# Antibody substitutions at the surface of an SH3b domain

The surface this antibody Fv covers combines exposed loops, bearing polar and aromatic side chains, with strands carrying acidic and basic residues. It belongs to an SH3b domain-containing protein from Nitrospirota. All structures and binding effects described here are computed, not measured.

Target: MRDVDGDVHWIYKKLITKKYKCAVVKTDTANVRTGPGTGYGQNSFSPAQKYDSFKIVQTKSSWVKVVDEFGDRGWIFKNLLWIQ

Starting design: VH: QVQLQQSDAELVKPGASVKISCKASGYTGTRLIIHWVKQKPEQGLEWIGYINVYNDLKKYNEKFKGKATLTADKSSSTAYMQLNSLTSEDSAVYFCKMSPSRYWGQGTTLTVSS VL: DIVMTQSQKFMSTSLGNRVSVTCKASQNIEEAVAWFQQKPGQSPKTLIYSASKRHSGVPDRFTGSGSGTDFTLTINNVQSEDLAEYFCQQSEDDALTFGGGTKLEIK

Predicted structure:
Amino acid sequence: MRDVDGDVHWIYKKLITKKYKCAVVKTDTANVRTGPGTGYGQNSFSPAQKYDSFKIVQTKSSWVKVVDEFGDRGWIFKNLLWIQ
Amino acid sequence: QVQLQQSDAELVKPGASVKISCKASGYTGTRLIIHWVKQKPEQGLEWIGYINVYNDLKKYNEKFKGKATLTADKSSSTAYMQLNSLTSEDSAVYFCKMSPSRYWGQGTTLTVSS
Amino acid sequence: DIVMTQSQKFMSTSLGNRVSVTCKASQNIEEAVAWFQQKPGQSPKTLIYSASKRHSGVPDRFTGSGSGTDFTLTINNVQSEDLAEYFCQQSEDDALTFGGGTKLEIK
């Protein structure tokens, strides 16, 4: 029987070995934009909610392009995320 | 199981308006984004716009601004599309779909006839 | 607008064969492509998303490949129920655009 720490360690290890380029929203909400900057408007799945997790597909300056499990894409300000 | 249930087929006269509904059921996510798509057999698929049902964020294809109006009722997880000033060019099957690569509704046939 | 082009409007094949449906984007869209199947009188059904990920319940004889501008839907071991129209969709931006469709027929 795996303990709780073993299960968490396994999940975290799998994310690291497969790809450490993951992002988790740390704020209550995070605007998701059509481009890397505050001059870009919000996209269809904005805002992201706290603990929403994404694959990172690109980083440009302080902006991170993310994709979710369903293929939704957008840019989030880096300081709103835990990046691993 | 997630389903998008659209309202029934409509037969209307030119100049009228119609409101097509799309209700999401079985959905447990924190966001519900509904895209609307027009299909005519000869012209393929055209994107009309989307609405985020829970925060009312929306975007229109420029071609459909003034023609289509997107609204939502978050308490019932239902999106609506109103089509105004109908002509025969508006006769088509209209689909709602979950964004961007997920479920499709069954379609609503609109026939505009004198 | 991002233009999605399916250069073949019709394709013919025989049962059991492999067919490939192609789709070209007018600009780099990374992996932001989905493939749909539509049978006459029915709504579209999602087959593939994110270029290569199979949607739930889709048989593994359907595979997607490509990135950037060139994308392919491959149907292995074609069966009679695969007679349909297939089209691609880009979602690199949230203003969706669709390919013109490819109708698959069996000789």
């Amino acid at each position: 029987m795996r303990d709780v720490d073993g299960d968490v360690h396994w999940i975290y290890k799998k994310l690291i070995t497969k790809k450490y380029k993951c992002a988790v929203v740390k704020t209550d909400t995070a605007n998701v934009r059509t481009g890397p900057g505050t001059g870009y408007g919000q996209n269809s799945f904005s805002p992201a909610q706290k603990y929403d997790s994404f694959k990172i597909v690109q980083t440009k300056s302080s902006w991170v392009k993310v994709v979710d499990e369903f293929g939704d894409r957008g840019w989030i300000f880096k300081n709103l995320l835990w990046i691993q | 199981q997630v389903q998008l249930q659209q309202s029934d087929a409509e037969l209307v006269k030119p100049g009228a308006s119609v409101k097509i509904s799309c209700k999401a059921s079985g959905y447990t996510g924190t966001r519900l984004i509904i895209h609307w798509v027009k299909q005519k057999p000869e012209q393929g698929l055209e994107w009309i716009g989307y609405i985020n049902v829970y925060n009312d964020l929306k975007k229109y294809n420029e071609k459909f601004k003034g023609k289509a109006t997107l609204t939502a009722d978050k308490s019932s997880s239902t999106a609506y599309m109103q089509l105004n000033s109908l002509t025969s060019e508006d006769s088509a099957v209209y689909f709602c779909k979950m964004s961007p690569s997920r479920y499709w509704g069954q379609g609503t046939t609109l026939t505009v006839s004198s | 607008d991002i233009v999605m082009t399916q250069s073949q409007k019709f394709m013919s094949t025989s049962l059991g064969n492999r067919v490939s449906v192609t789709c070209k984007a007018s600009q780099n869209i990374e992996e932001a492509v989905a493939w749909f199947q539509q049978k006459p009188g029915q709504s579209p059904k999602t087959l593939i998303y994110s270029a290569s990920k199979r949607h739930s319940g889709v048989p593994d004889r359907f595979t997607g490949s490509g990135s950037g501008t060139d994308f392919t839907l491959t149907i292995n071991n074609v069966q009679s129920e695969d007679l349909a129209e297939y089209f691609c969709q880009q979602s690199e931006d949230d203003a969706l655009t669709f390919g013109g469709g490819t109708k698959l027929e069996i000789k």

Numbering is sequential along each chain and follows no antibody scheme. Binder residues are marked VH or VL.

## Round 1: VH 101

The first substitution is VH serine 101 to tryptophan, in CDR-H3, where the serine only grazes target Phe70. Should it be adopted, the target is predicted to be held more tightly, so it is carried forward.

The tryptophan lies against Phe70 and hydrogen-bonds to its backbone. The pose shifts, bringing VH Leu57 onto target Ser44 and taking VL Tyr49 off Phe70. The indole probably helps by offering a broad ring and a hydrogen-bond donor together.

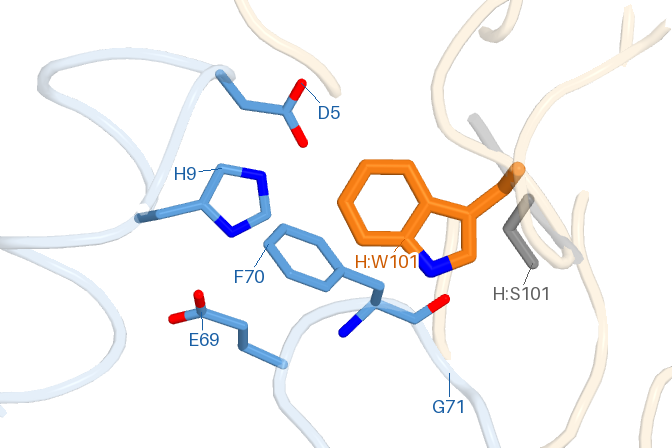
VH serine 101 to tryptophan near target Glu69, Phe70 and Gly71, with the old binder laid onto the new pose (old side chain gray, new orange, target residues blue). Each close-up shows one of several predicted models, with close polar atoms joined by dashes; only those that persist from model to model count as bonds in the text.

## Round 2: VH 33

VH isoleucine 33 to valine shortens a CDR-H1 side chain resting on target Ser44 and Phe45. This leaves predicted binding about unchanged, and isoleucine stays.

Valine keeps Ser44 but no longer reaches Phe45, while VL Glu30 settles against target Arg73. The lost contact seems to be minor, or else offset.

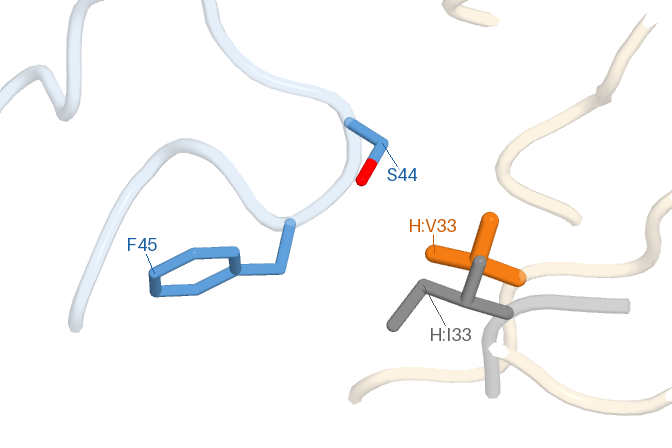
VH isoleucine 33 to valine beside target Ser44 and Phe45.

## Round 3: VH 31 and VH 50

VH arginine 31 to asparagine comes with VH tyrosine 50 to lysine. The arginine lies against target Phe45 and forms salt bridges with Asp52 and Asp68; the tyrosine covers target Ser44 and hydrogen-bonds to its backbone. The model suggests that the pair leaves affinity far lower than before, and it is dropped.

The complex cannot be modelled reliably, so the new contacts are unknown. Losing either the positive charge or the aromatic ring could be responsible.

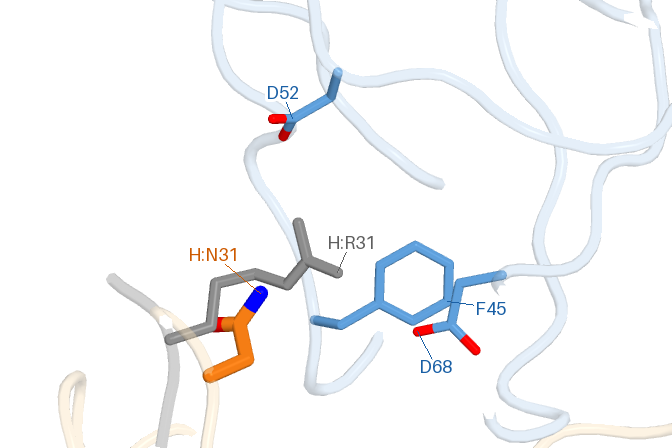
VH arginine 31 to asparagine, with target Phe45, Asp52 and Asp68.

## Round 4: VH 99 and VL 30

This round combines VH serine 99 to glutamine and VL glutamate 30 to aspartate. The serine brushes target Phe70 and Asp72, while the glutamate pairs with target Lys65 and Arg73. The predicted consequence for complex formation is a gain, and both are kept.

Glutamine fits against Phe70 and Asp72 and hydrogen-bonds to the latter. Aspartate retains only the Arg73 salt bridge, and VH Leu57 gains target Gln42. Glutamine's longer reach is a plausible explanation, although neither substitution is tested alone.

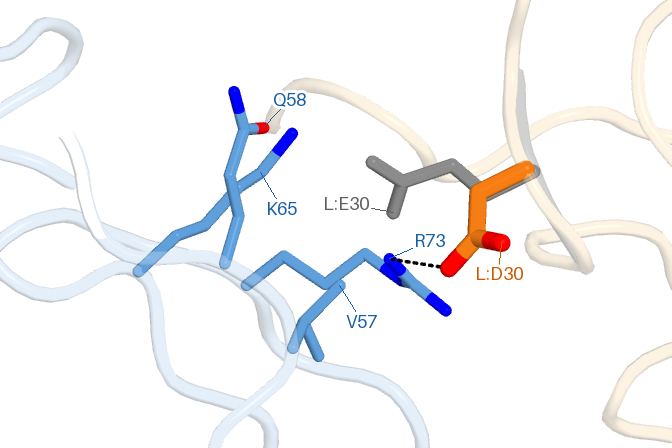
VL glutamate 30 to aspartate near target Lys65 and Arg73.

## Round 5: VH 102 and VL 30

VH arginine 102 to proline replaces a residue leaning on target Phe70, and VL aspartate 30 to tyrosine replaces a partner of target Arg73. If both are applied, binding is expected to go down, so neither is kept.

Proline makes no lasting contact. Tyrosine trades the salt bridge for contact with target Lys65 and a hydrogen bond to Gln58. The pose shifts, and VH Arg31 loses target Asp68. Either substitution could contribute to the decline.

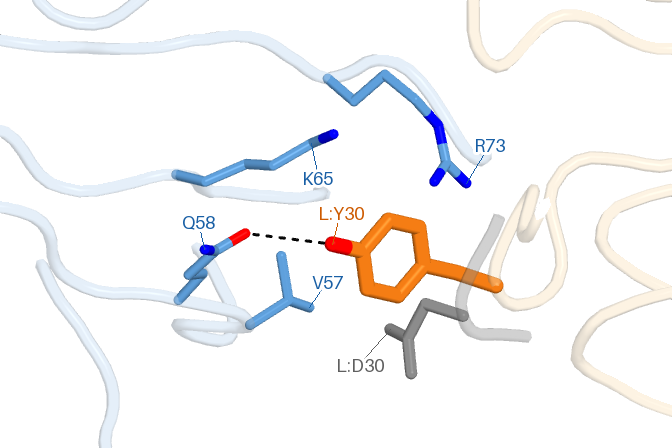
VL aspartate 30 to tyrosine among target Val57, Gln58, Lys65 and Arg73.

## Round 6: VH 102

Now VH arginine 102 to proline is tried alone, again replacing the residue against target Phe70. Should it be adopted, the modelled hold on the target will be weaker, so arginine stays.

Proline again stays clear of the target. Despite new contacts elsewhere, VH Arg31 loses target Asp68, and VH Asn52 and Leu57 lose their interactions with target Ser44. Proline alone is thus enough to cause a decline, perhaps by uncovering Phe70 and constraining CDR-H3.

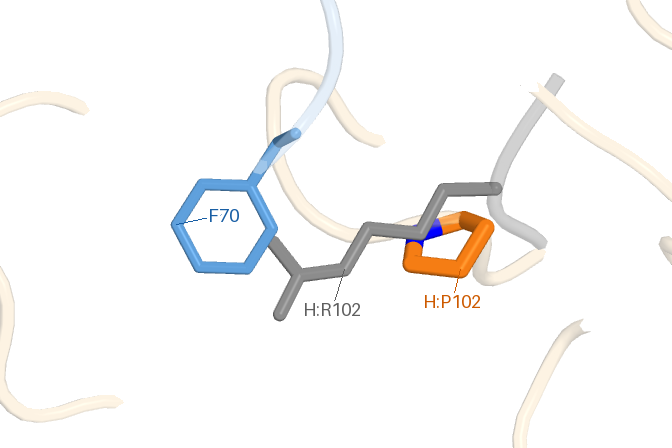
VH arginine 102 to proline beside target Phe70.

## Round 7: VH 57 and VL 30

VH leucine 57 to tyrosine is paired with VL aspartate 30 to leucine. The original leucine rests on target Gln42 and Ser44, and the aspartate pairs with target Arg73. Together they greatly weaken predicted binding and are discarded.

Tyrosine only skims target Gln42 and Asn43, and the new leucine meets target Val57. VL Glu31 picks up a salt bridge to Arg73, apparently without making up for the poorer fit, the missing charge, or both.

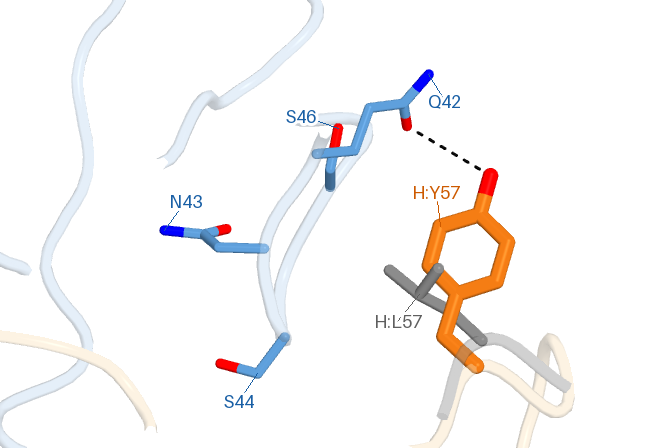
VH leucine 57 to tyrosine near target Gln42, Asn43 and Ser44.

## Round 8: VH 101 and VL 94

Next come VH tryptophan 101 to phenylalanine and VL aspartate 94 to histidine. Tryptophan engages target Phe70 and its backbone; aspartate touches target Asn43 and Ser44, hydrogen-bonding to the Ser44 backbone. The model puts affinity far lower than before, and both are set aside.

Phenylalanine still meets Phe70 but cannot donate the hydrogen bond. Histidine adds contacts with target Phe45 and the Arg73 backbone, yet the pose shifts, VH Leu57 loses its contacts and VH Arg31 loses target Asp68. Local gains may matter less than the seating of the whole Fv.

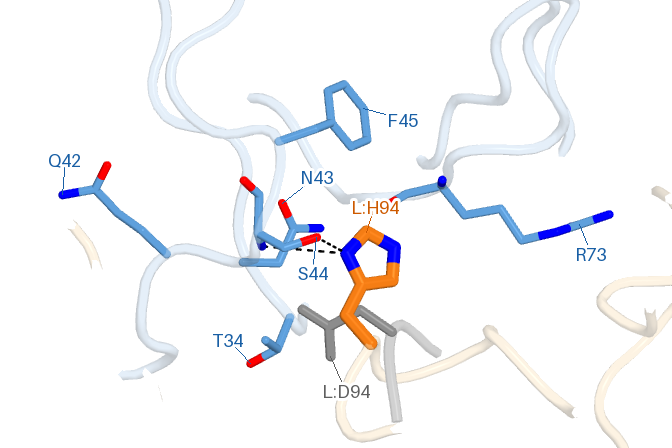
VL aspartate 94 to histidine with target Asn43, Ser44, Phe45 and Arg73.

## Round 9: VH 31 and VL 91

VH arginine 31 to tyrosine accompanies VL serine 91 to isoleucine. Arginine touches target Phe45 and pairs with Asp52 and Asp68, whereas serine just brushes target Gly71 and Arg73. The computed consequence for complex formation is a large loss, so neither is retained.

Tyrosine keeps Phe45 and hydrogen-bonds to target Asp68 and Asp72, while VH Gln99 loses Phe70 and Asp72. Isoleucine remains marginal. A neutral ring may serve this acidic patch poorly and displace Gln99, though isoleucine could share the blame.

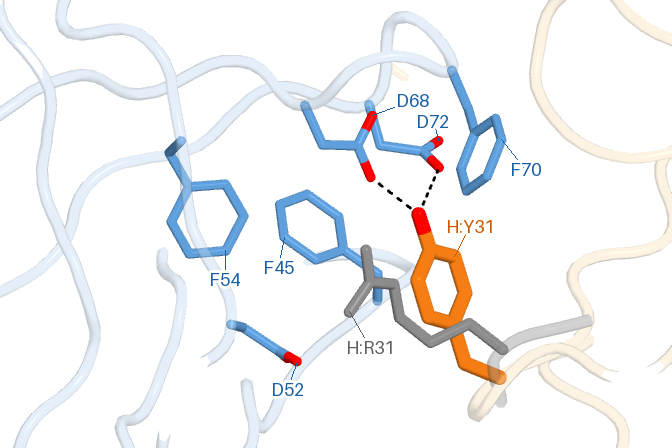
VH arginine 31 to tyrosine among target Phe45, Asp52, Asp68 and Asp72.

## Round 10: VH 50 and VH 100

The substitutions are VH tyrosine 50 to arginine and VH proline 100 to isoleucine. Tyrosine holds target Ser44 and its backbone, and proline sits against target Gly71 and Asp72. If they are applied, predicted binding falls steeply, so both are dropped.

Arginine hydrogen-bonds to the Ser44 side chain instead of its backbone. Isoleucine keeps only Gly71, and VH Gln99 also loses Asp72. Proline may help shape CDR-H3, but its role cannot be separated from the tyrosine's.

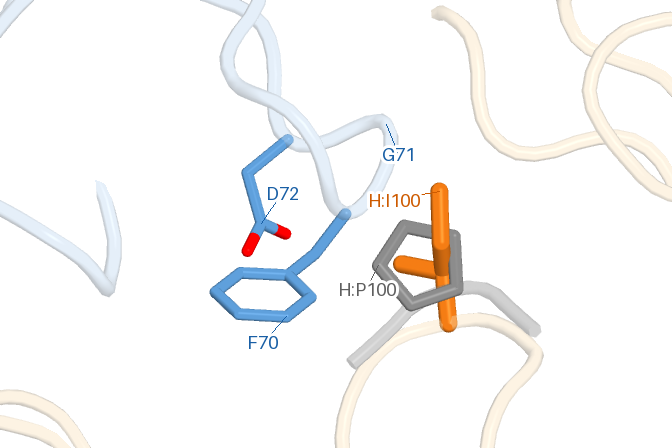
VH proline 100 to isoleucine beside target Phe70, Gly71 and Asp72.

## Round 11: VH 52 and VH 102

VH asparagine 52 to aspartate alters a residue hydrogen-bonded to the target Ser44 backbone, and VH arginine 102 to tyrosine alters one touching target Phe70. Should they be adopted, the target is expected to be held far more weakly. Neither goes forward.

No dependable pose emerges, so any explanation is tentative. Aspartate lacks asparagine's hydrogen-bond donor, and both substitutions make the binder more negative near a surface with several acidic residues.

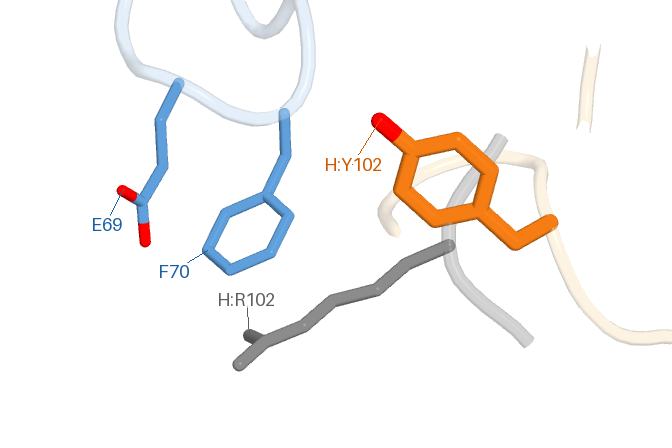
VH arginine 102 to tyrosine near target Glu69 and Phe70.

## Round 12: VH 34 and VL 93

VH isoleucine 34 to methionine and VL aspartate 93 to serine involve residues with no consistent target contact. The pair strengthens predicted binding and joins the best design so far.

Neither new residue engages the target, so contacts do not explain the gain. Loop support or altered charge might contribute.

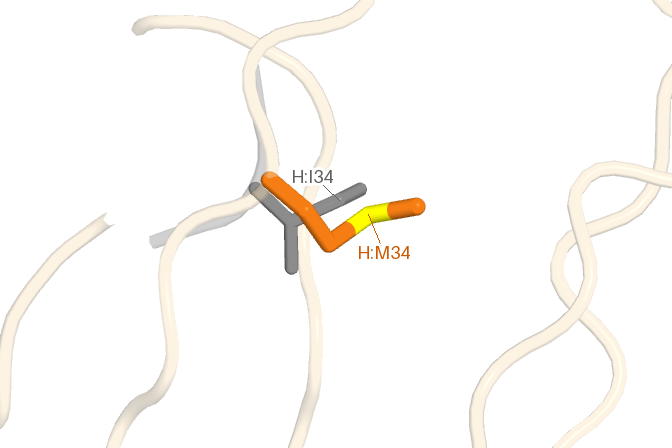
VH isoleucine 34 to methionine, with no target residue close enough to draw.

## Round 13: VH 102 and VL 30

VH arginine 102 to histidine is tried with VL aspartate 30 to glutamate. Arginine lies against target Phe70, and in the best design so far the aspartate pairs with both target Lys65 and Arg73. The model suggests lower affinity than before, and the pair is dropped.

Glutamate preserves the salt bridges. Histidine hydrogen-bonds to the Phe70 backbone in place of arginine's packing, and VH Gln99 loses target Asp68 and Phe70. This points toward position 102, without isolating it.

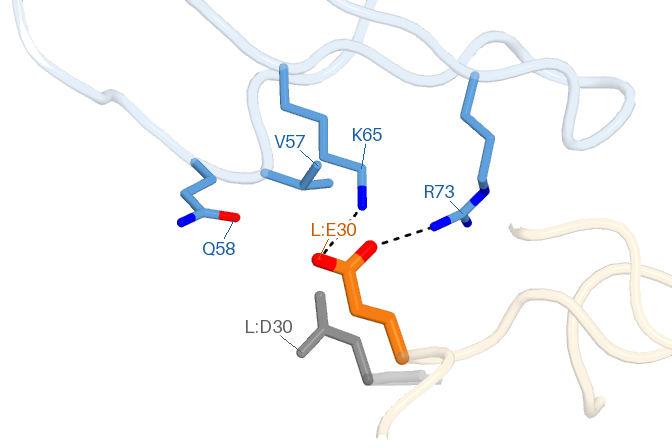
VL aspartate 30 to glutamate facing target Lys65 and Arg73.

## Round 14: VH 102 and VL 30

Here the substitutions are VH arginine 102 to isoleucine, beside target Phe70, and VL aspartate 30 to tryptophan, at the salt bridges with target Lys65 and Arg73. The predicted effect on complex formation is a large loss, so neither is kept.

Isoleucine fails to engage the target, and tryptophan lies against Lys65 without a complementary charge. VH Arg31, Ile33 and Asn52 also lose contacts. Hydrophobic bulk seems a poor exchange for this pair of charged residues.

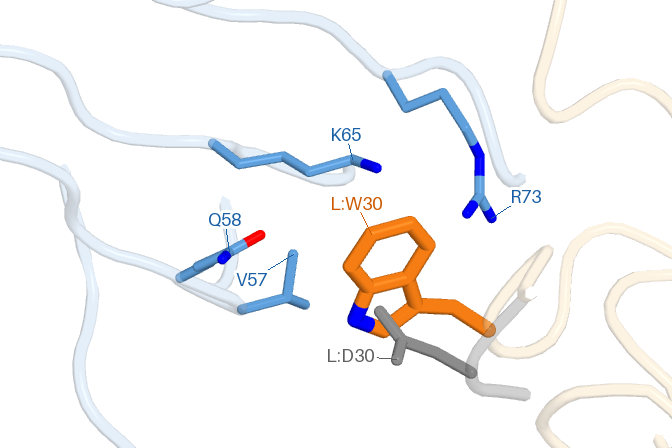
VL aspartate 30 to tryptophan with target Val57, Gln58, Lys65 and Arg73.

## Round 15: VH 33 and VH 57

VH isoleucine 33 to leucine comes with VH leucine 57 to phenylalanine. Both original residues touch target Ser44; isoleucine also reaches Phe45, and leucine Gln42. If the pair is applied, binding is expected to drop sharply, so it is discarded.

The new leucine keeps only Ser44, and phenylalanine meets target Asn43 and Ser44. VH Tyr50 and Asn55 lose their hydrogen bonds to the target backbone. Valine 33 gave up Phe45 at no clear cost, so crowding around this loop is the likelier cause.

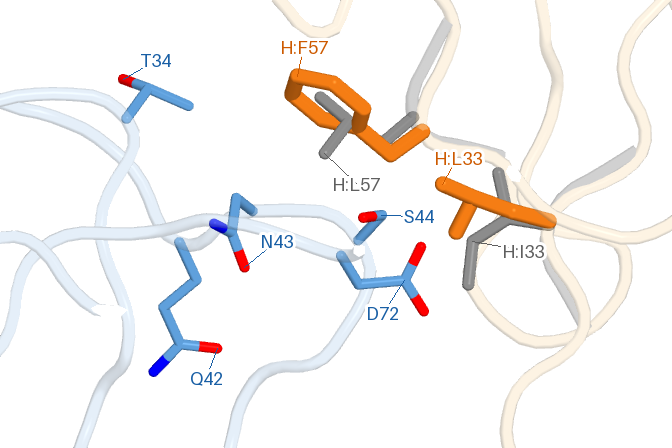
VH leucine 57 to phenylalanine and VH isoleucine 33 to leucine near target Gln42, Asn43 and Ser44, with the old binder laid onto the new pose.

## What this target wants from a binder

The best design overall comes from round 12 and carries VH Met34, Gln99 and Trp101 with VL Asp30 and Ser93. Its interface is modelled with confidence, and its predicted binding is far better than the starting design's.

Final design: VH: QVQLQQSDAELVKPGASVKISCKASGYTGTRLIMHWVKQKPEQGLEWIGYINVYNDLKKYNEKFKGKATLTADKSSSTAYMQLNSLTSEDSAVYFCKMQPWRYWGQGTTLTVSS VL: DIVMTQSQKFMSTSLGNRVSVTCKASQNIDEAVAWFQQKPGQSPKTLIYSASKRHSGVPDRFTGSGSGTDFTLTINNVQSEDLAEYFCQQSESDALTFGGGTKLEIK

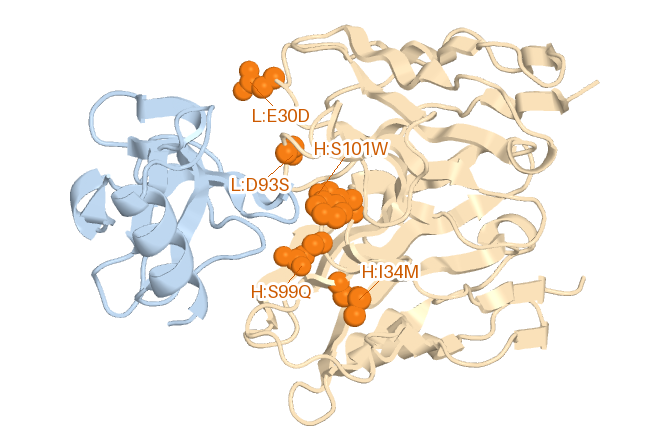
The final complex, with the target pale blue, the binder pale orange and side chains that differ from the start as orange spheres.

Around target Phe70 to Asp72, the predictions favor a close-fitting CDR-H3: polar Gln99, rigid Pro100, a hydrogen-bonding aromatic in Trp101, and long, basic Arg102. Along target Gln42 to Ser46, they favor backbone hydrogen bonds from VH Tyr50, Asn52 and Asn55 and VL Asp94, supported by modest aliphatic side chains at VH 33 and 57. They also favor matched charges, with VH Arg31 facing target Asp52 and Asp68, VL Asp30 and Glu92 facing Lys65 and Arg73, and VL Glu31 facing Lys55.

The predictions argue against proline at VH 102. Less certainly, because these substitutions came in pairs, they disfavor other replacements there, neutral residues at VH 31 or VL 30, basic residues at VH 50 and aromatic rings at VH 57.